User: The target is a DUF4125 family protein from Lactobacillales.

Target sequence: MNREQLIEKIVQIELDCFLQTNHGQQKAKCQEQPETFVLSRMSKWFLFDERILLSYFQDLKDYLTKNLNIITIKYAYMMFYEETVEFSLLNYDLPTISEEKEEKINNLVRQVIKWDAEAEKHPGYIKERPRYNIPNQNITSLETYLYGEYATYSEQTLNLLAKQFECWRETQDNPIIRLMEYLTLFK

Starting binder: RRRLRELNGDSDDPDEVLFSLVKLFFFVDIFGVRTEDTVERFERVKRRYMELTGRSEEEVESILFLYFI

Structure prediction before any mutation:
């Protein structure tokens, strides 16, 4: 399976999980825009090399084996991160994130926020895009989303991602700029 | 820490209202915690955001979708 086929398989699994999330009576809107979900996930996964993709694919398979929806779990971690007091009403028993894992997540999140701010100064930047950043007094919406996303990753996937981020820092290769190019290309 | 009932959209800053609306959307629509109070609050904060921004309900729902994915 080549890299592009691997990305397509990853995104199809994620789409199936996305379509299975509880949307109440508003499912029609989410179901009418599966193309936007696919655009968003494809554009992101094209940033990464095959080692990261294979590691995340294993993470997906591990969730499927446990009959767990990775997309729902991501959203639960986002609500946990925002410290919403009524989170206990959701009846989720999320695994505790170790102090070591949380530090890895927070380092990655801070780096993406920095790259997003830098990318905002470039002419191809798309502000109203999937997961765009809303400022807030304490935390931002992009920060929250990335925490939830990375909380679902295995330590192996996080370690590989950290190595990729280091490479991009050293070569001054801002991945958010390239994300904008993929969002435009795949439309 | 914010309680659900403190997500009321009492602000003239559209970004603060949108932040509250996104959280209510996740709680009510994504996680399905639907009571008369939570649904009424979600709809009221959505209307407040529409007033502040001039956006239609369809536009606001599309914006919320962007945060969901």
């Amino acid at each position: 399976m080549n890299r592009e086929q691997l990305i397509e398989k990853i995104v199809q699994i994620e789409l199936d999980c996305f379509l299975q999330t509880n949307h109440g009576q508003q499912k029609a809107k989410c179901q009418e825009q599966p193309e936007t979900f696919v655009l968003s996930r494809m554009s992101k996964w094209f940033l990464f090399d095959e080692r990261i993709l294979l590691s995340y694919f294993q993470d997906l398979k591990d969730y499927l084996t446990k009959n767990l929806n990775i997309i729902t779990i991501k959203y639960a971690y986002m609500m946990f991160y925002e410290e919403t007091v009524e989170f206990s009403l959701l009846n989720y028993d999320l695994p505790t994130i170790s102090e070591e894992k949380e530090e890895k997540i927070n380092n990655l999140v801070r780096q993406v926020i920095k790259w997003d701010a830098e990318a905002e100064k470039h002419p191809g930047y798309i502000k109203e895009r999937p997961r765009y950043n809303i400022p807030n007094q304490n935390i931002t919406s992009l920060e929250t989303y990335l925490y939830g996303e990375y909380a679902t990753y295995s330590e192996q996937t996080l370690n590989l991602l950290a190595k990729q981020f280091e490479c991009w820092r050293e070569t001054q290769d801002n991945p958010i700029i390239r994300l904008m190019e993929y969002l435009t290309l795949f439309k | 820490r914010r309680r659900l009932r403190e997500l009321n959209g009492d602000s003239d800053d559209p970004d603060e209202v949108l932040f509250s609306l996104v959280k209510l959307f996740f709680f009510v629509d994504i996680f399905g915690v639907r009571t008369e109070d939570t649904v009424e609050r979600f709809e009221r904060v959505k209307r407040r955001y529409m007033e502040l921004t001039g956006r239609s309900e369809e536009e606001v729902e599309s914006i919320l979708f962007l945060y969901f994915i």

All structures here are computed, and every effect on binding comes from a calculated score rather than an experiment.

What happens on changing binder phenylalanine 68 to leucine?

Reply: Predicted binding is stronger, and this mutant becomes the current lead. In helix 3, Leu68 keeps the packing and backbone hydrogen bond with target Tyr75 but gives up target Phe18. The contacts do not explain the gain.

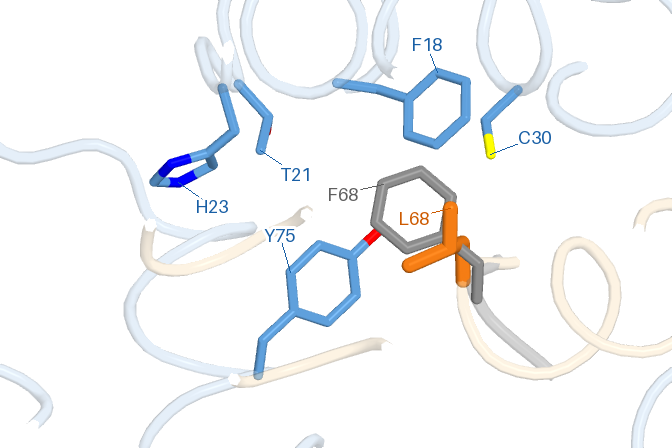
Phenylalanine 68 to leucine near target Phe18 and Tyr75, with the old side chain gray, the new one orange and target residues blue. Each close-up shows one of several predicted models, with close polar atoms joined by dashes; the text follows the consensus of the predictions, so the two can differ.

User: What about arginine 3 to tyrosine with phenylalanine 31 to methionine?

Reply: The pair is predicted to be neutral, so the current lead stays. Binder loop residue 3 trades target Val85 for Glu83 and Glu86. In helix 1, Met31 keeps target Ala76 and Tyr92, loses Tyr75 and Leu90, and adds Met79. Another hydrophobic side chain seems tolerable there.

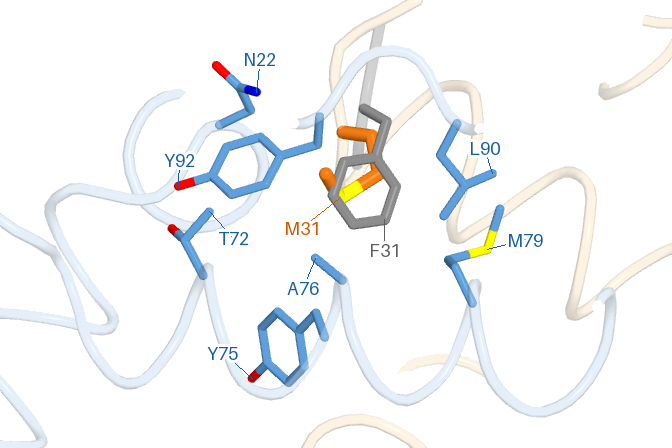
Phenylalanine 31 to methionine, with target Tyr75, Ala76, Met79, Leu90 and Tyr92.

User: And threonine 38 to methionine with leucine 66 to arginine?

Reply: The calculation strongly favors this mutant, which becomes the current lead. Binder residue 38, in helix 2, has no lasting contact either way, and Arg66 only grazes target Pro130, where leucine packed. Binder Phe27 gains target Glu86 and binder Phe31 gains target Thr72, so the benefit may be indirect. Neither replacement can be credited alone.

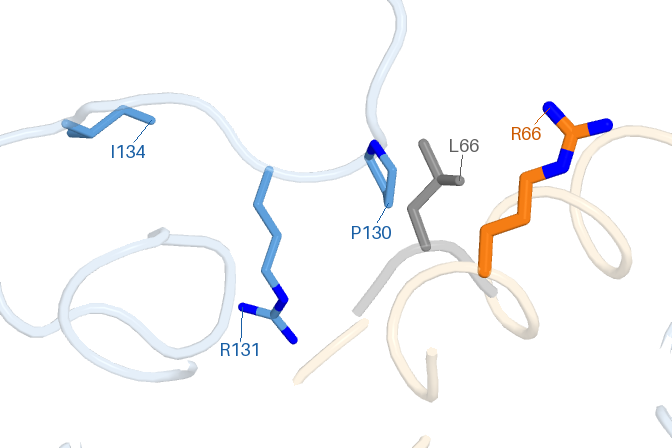
Leucine 66 to arginine beside target Pro130, Arg131 and Ile134.

User: How does arginine 2 to glutamine fare?

Reply: It is inferior by the score. Neither side chain at this loop position holds onto the target, and binder Asp29 even gains a backbone hydrogen bond with target His23, so the contacts leave the decline unexplained.

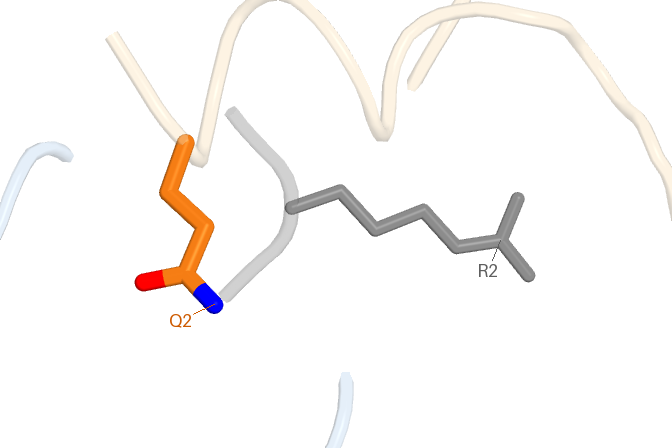
Arginine 2 to glutamine, with the old binder laid onto the new pose and no target residue near enough to draw.

User: Next, phenylalanine 19 to serine with arginine 66 to phenylalanine?

Reply: This mutant is less likely to bind, by the model. Binder Phe66 reaches target Thr36, but Ser19 in helix 1 loses the packing against target Glu82. That loss may outweigh the gain, though the two effects are not separated.

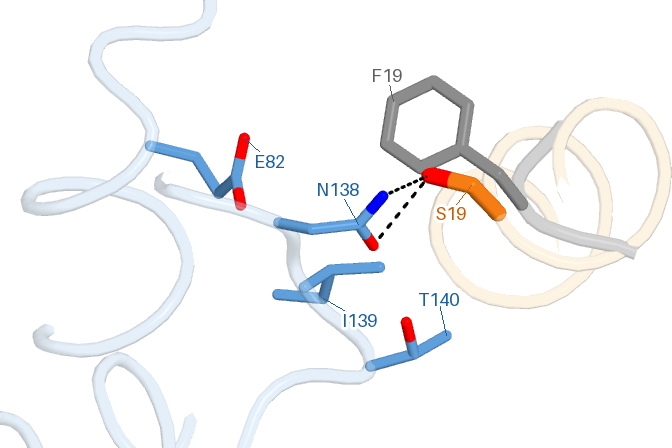
Phenylalanine 19 to serine, with target Glu82, Asn138, Ile139 and Thr140.

User: What of glutamate 43 to lysine with glutamate 58 to glutamine?

Reply: Predicted binding is weaker. Binder residue 43, in helix 2, makes no regular contact in either form, while residue 58, in helix 3, loses a faint touch on target Lys29. Removing negative charge near that lysine could contribute.

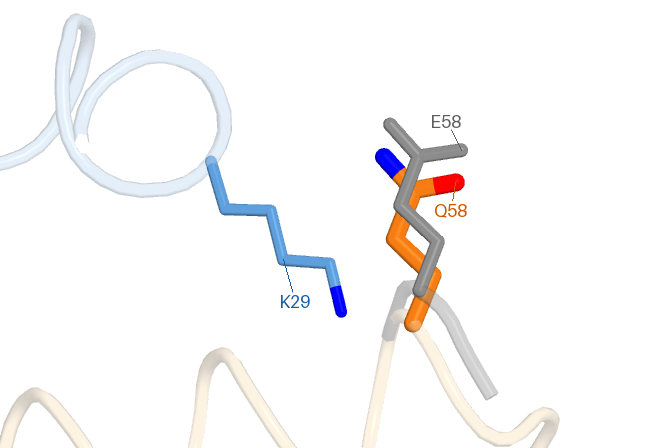
Glutamate 58 to glutamine near target Lys29.

User: And arginine 3 to leucine with phenylalanine 31 to asparagine?

Reply: The pair is predicted to be highly deleterious. Binder Leu3 merely brushes target Val85 and Glu86. Binder Asn31 keeps target Leu90 and hydrogen bonds to Tyr92, but abandons Thr72, Tyr75 and Ala76, and the binder shifts. Given the neutral mutant containing Met31, this patch probably prefers hydrophobic bulk to a small amide.

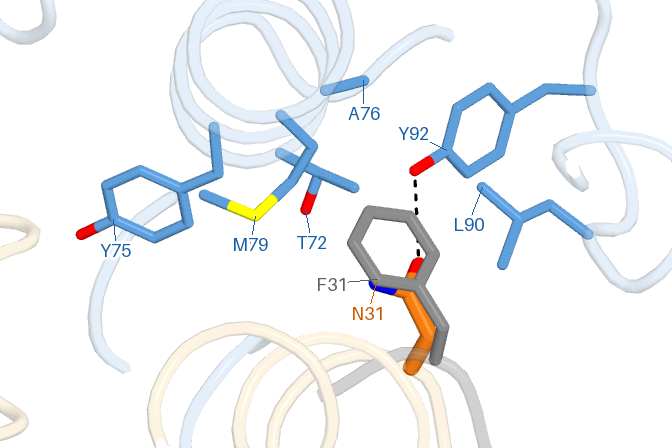
Phenylalanine 31 to asparagine among target Thr72, Tyr75, Ala76, Leu90 and Tyr92.

User: What follows from aspartate 29 to asparagine with isoleucine 30 to tyrosine?

Reply: Predicted binding is much weaker. In helix 1, Asp29 makes a backbone hydrogen bond to target Asn22 and rests against Gly24, whereas Asn29 only skims that loop. Binder Tyr30 keeps target Tyr75 and adds Thr21 and Asn22, but the binder moves, losing contacts with target Glu82 and Glu86. The larger ring may fit poorly, though either replacement could be responsible.

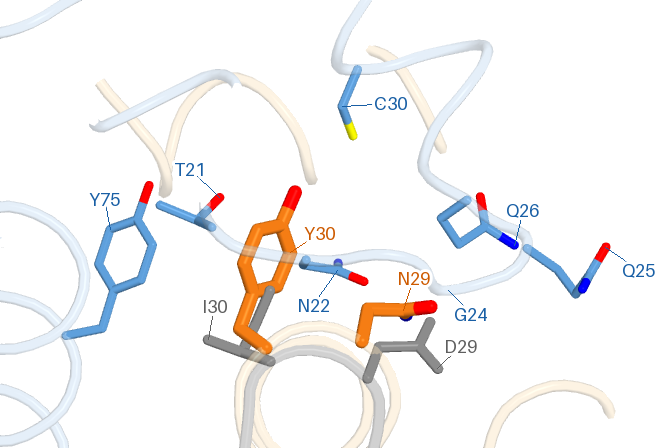
Aspartate 29 to asparagine and isoleucine 30 to tyrosine, with target Thr21, Asn22, Gly24 and Tyr75.

User: How about tyrosine 67 to glycine?

Reply: The calculation disfavors it. In helix 3, Tyr67 lies against target Pro130 and hydrogen bonds to its backbone. Glycine leaves only glancing contacts, and the binder repositions. Losing the side chain is the likely cost, and glycine may also loosen the helix.

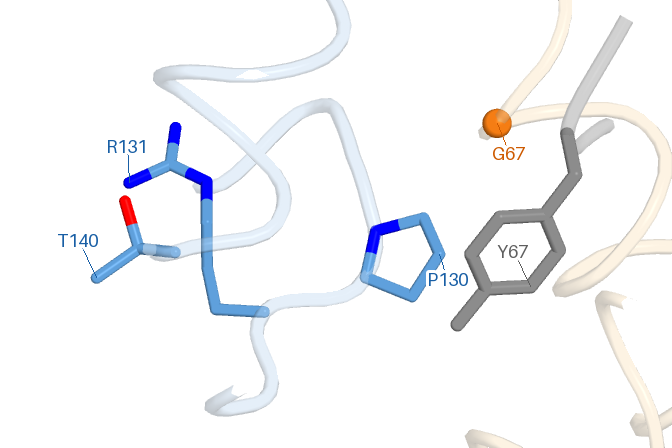
Tyrosine 67 to glycine beside target Pro130, Arg131 and Thr140.

User: And phenylalanine 25 to tryptophan with phenylalanine 26 to tyrosine?

Reply: By the score, this mutant is inferior. In helix 1, residue 25 loses target Gln26, while residue 26 keeps target Met78 and Met79 but loses Tyr75. An added hydroxyl may suit that largely nonpolar surface poorly, but its effect is not isolated.

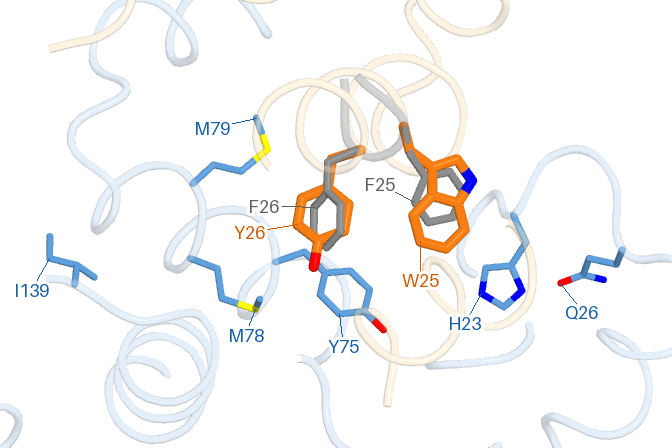
Phenylalanine 25 to tryptophan and phenylalanine 26 to tyrosine, with target Gln26, Tyr75, Met78 and Met79.

User: What about arginine 66 to tyrosine with tyrosine 67 to isoleucine?

Reply: The model finds this mutant more likely to bind, and it becomes the current lead. Binder Tyr66 packs against target Thr36 and Pro130, where arginine hardly engaged. Binder Ile67 exchanges target Pro130 for Ile134, Thr140 and a backbone hydrogen bond to Arg131. As the binder resettles, helix 1 leaves target Glu82 and gains Pro135 and Thr140. Together the replacements appear to fit this target loop better.

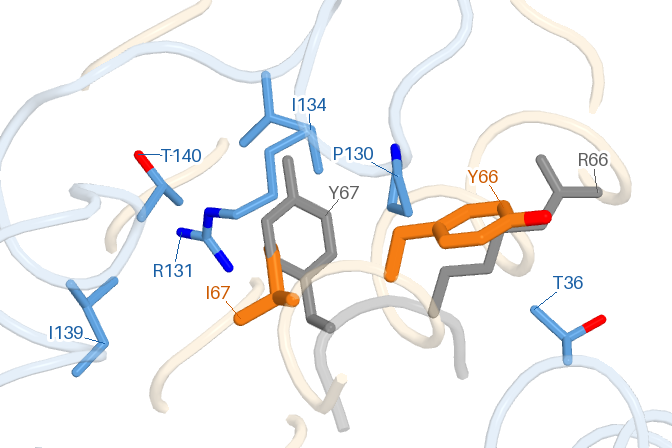
Arginine 66 to tyrosine and tyrosine 67 to isoleucine, with target Thr36, Pro130, Arg131, Ile134 and Thr140.

User: Next, phenylalanine 19 to serine with isoleucine 30 to phenylalanine?

Reply: The calculation strongly disfavors them. Binder Phe19 now lies along target Gln137 through Thr140, a stretch serine scarcely reaches. Binder Phe30 adds packing with target Phe18 and Thr21 but loses the backbone hydrogen bond to His23. Either loss could matter.

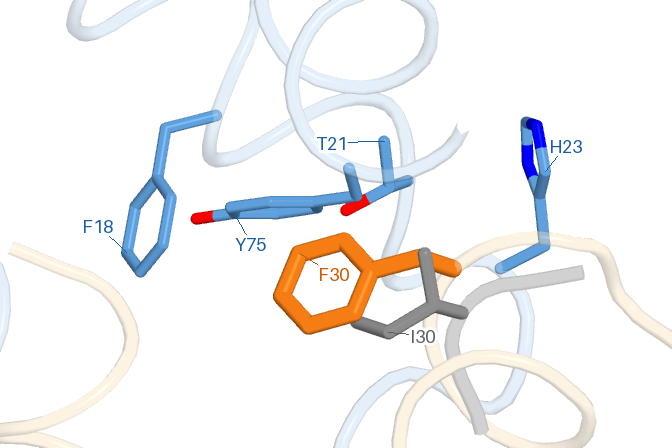
Isoleucine 30 to phenylalanine near target Phe18, Thr21, His23 and Tyr75.

User: What does isoleucine 67 to glutamine do?

Reply: It makes predicted binding far weaker. The packing against target Ile134 and Thr140 and the backbone hydrogen bond to Arg131 give way to marginal contacts. The binder shifts, and its Asp15 and Leu18 lose target Pro135. A polar amide is presumably a poor partner for target Ile134.

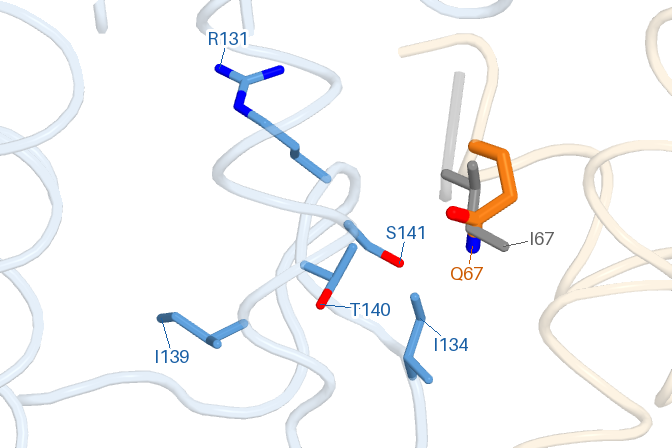
Isoleucine 67 to glutamine, with target Arg131, Ile134, Thr140 and Ser141.

User: And phenylalanine 65 to glutamine?

Reply: This mutant is much less likely to bind, by the model. In helix 3, Phe65 spans target Phe18, Gln33 and Thr36, while glutamine retains only Gln33. The binder also moves, shedding helix 1 contacts with target Gln137, Ile139 and Thr140, which suggests that the ring helps anchor it.

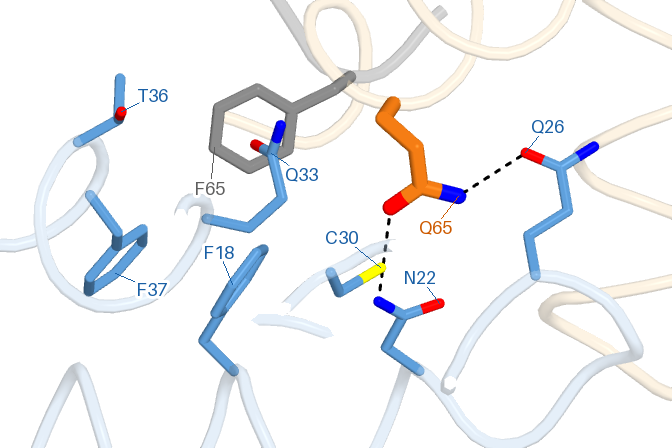
Phenylalanine 65 to glutamine beside target Phe18, Gln33 and Thr36.

User: How do arginine 2 to lysine and isoleucine 67 to tryptophan fare together?

Reply: They are far inferior by the score. Binder Lys2 gains a backbone hydrogen bond to target Glu83, but Trp67 swaps target Arg131, Ile134 and Thr140 for Ser141 alone, and the binder is displaced. Tryptophan may be too bulky here, although it is not tested alone.

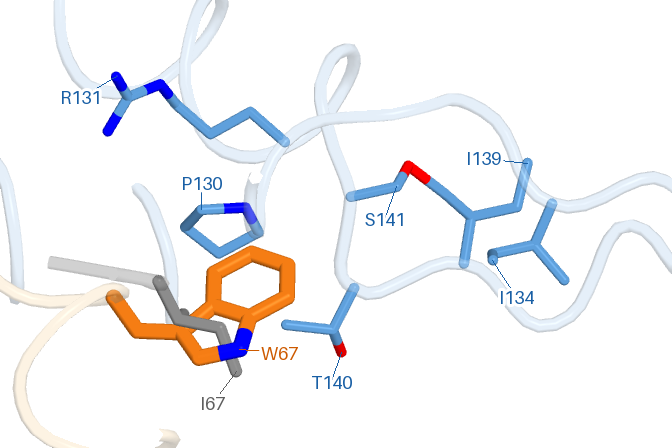
Isoleucine 67 to tryptophan, with target Arg131, Ile134, Thr140 and Ser141.

User: What of phenylalanine 19 to serine with aspartate 29 to methionine?

Reply: The predicted effect is strongly deleterious. Binder Met29 preserves the backbone hydrogen bond with target His23, while Ser19 again forfeits the packing along target Gln137 through Thr140. Every mutant containing Ser19 fares worse, which points to the missing ring, though each carries a second replacement.

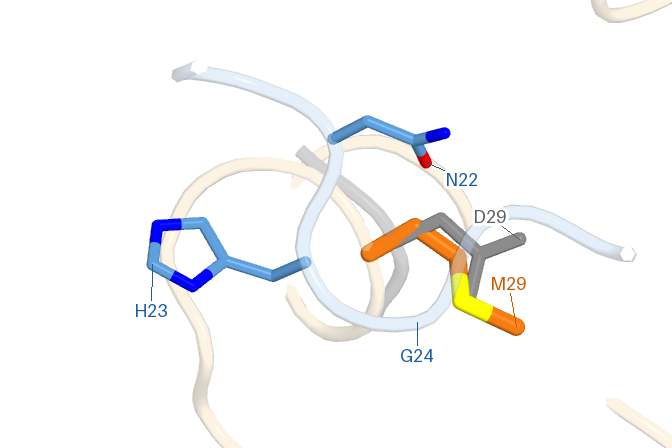
Aspartate 29 to methionine near target Asn22, His23 and Gly24.

User: And isoleucine 69 to valine?

Reply: Predicted binding is much weaker. At the binder's C-terminus, valine keeps target Phe37 and the backbone hydrogen bonds to Ser40 and Tyr145, but no longer reaches Phe18. Binder Lys23 also loses target Met79 and Ile139. Isoleucine's extra carbon seems to help fill this aromatic site.

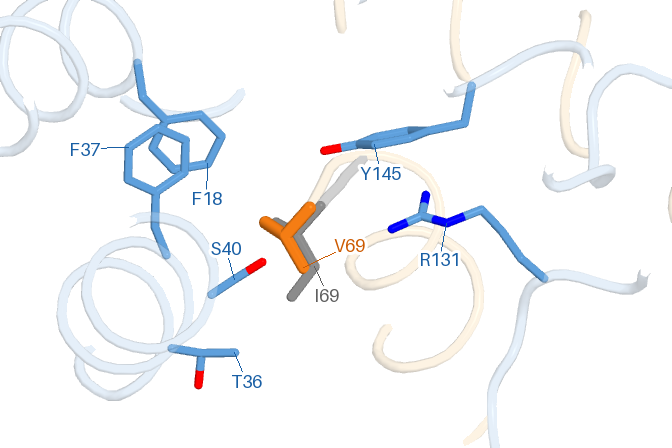
Isoleucine 69 to valine among target Phe18, Phe37, Ser40 and Tyr145.

User: What about tyrosine 66 to serine?

Reply: It is heavily disfavored by the calculation. Binder Ser66 still meets target Pro130 but loses Thr36, and the shifted binder drops contacts with target Ile134, Pro135 and Gln137. Serine is probably too short to bridge the target's helix and loop as tyrosine does.

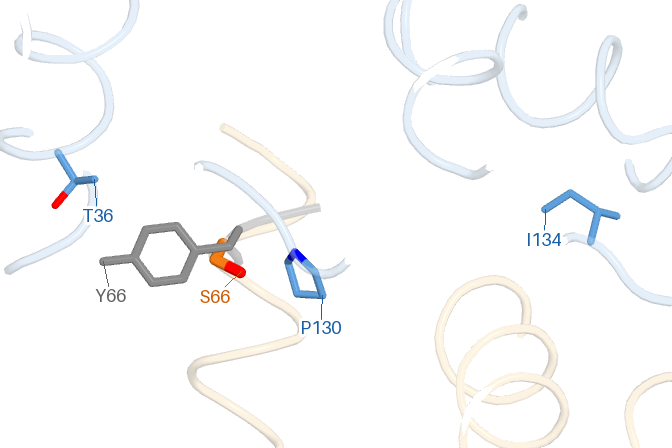
Tyrosine 66 to serine, with target Thr36, Pro130 and Ile134.

User: Which design is best overall?

Reply: The current lead, whose predicted binding is far stronger than the starting binder's and whose interface is modelled with confidence. It carries threonine 38 to methionine, leucine 66 to tyrosine, tyrosine 67 to isoleucine and phenylalanine 68 to leucine.

Its sequence: RRRLRELNGDSDDPDEVLFSLVKLFFFVDIFGVRTEDMVERFERVKRRYMELTGRSEEEVESILFYILI

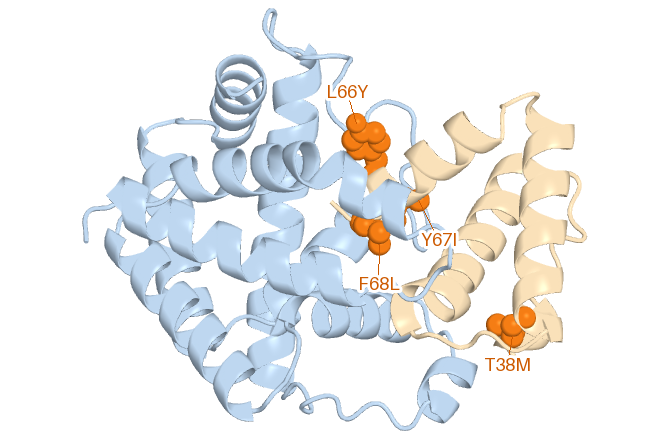
The whole final complex, with the target pale blue, the binder pale orange and side chains that differ from the start as orange spheres.

User: What does this target want from a binder?

Reply: The predictions favor closely fitted hydrophobic side chains at the binder's C-terminal end. That means phenylalanine at 65 against target Phe18, tyrosine at 66 bridging target Thr36 and Pro130, isoleucine at 67 against target Ile134 and Thr140, leucine at 68 on target Tyr75, and isoleucine at 69 reaching target Phe18 and Phe37.

In helix 1, where the evidence comes from paired replacements, they favor phenylalanine at 19 along target Gln137 through Thr140, phenylalanine at 26 and hydrophobic bulk at 31 on the helix bearing target Tyr75, and backbone hydrogen bonds from Asp29 and Ile30 to target His23.

They argue against small or polar substitutes at these packing positions, against shortening binder residue 69 and, less certainly, against large rings at binder positions 30 and 67.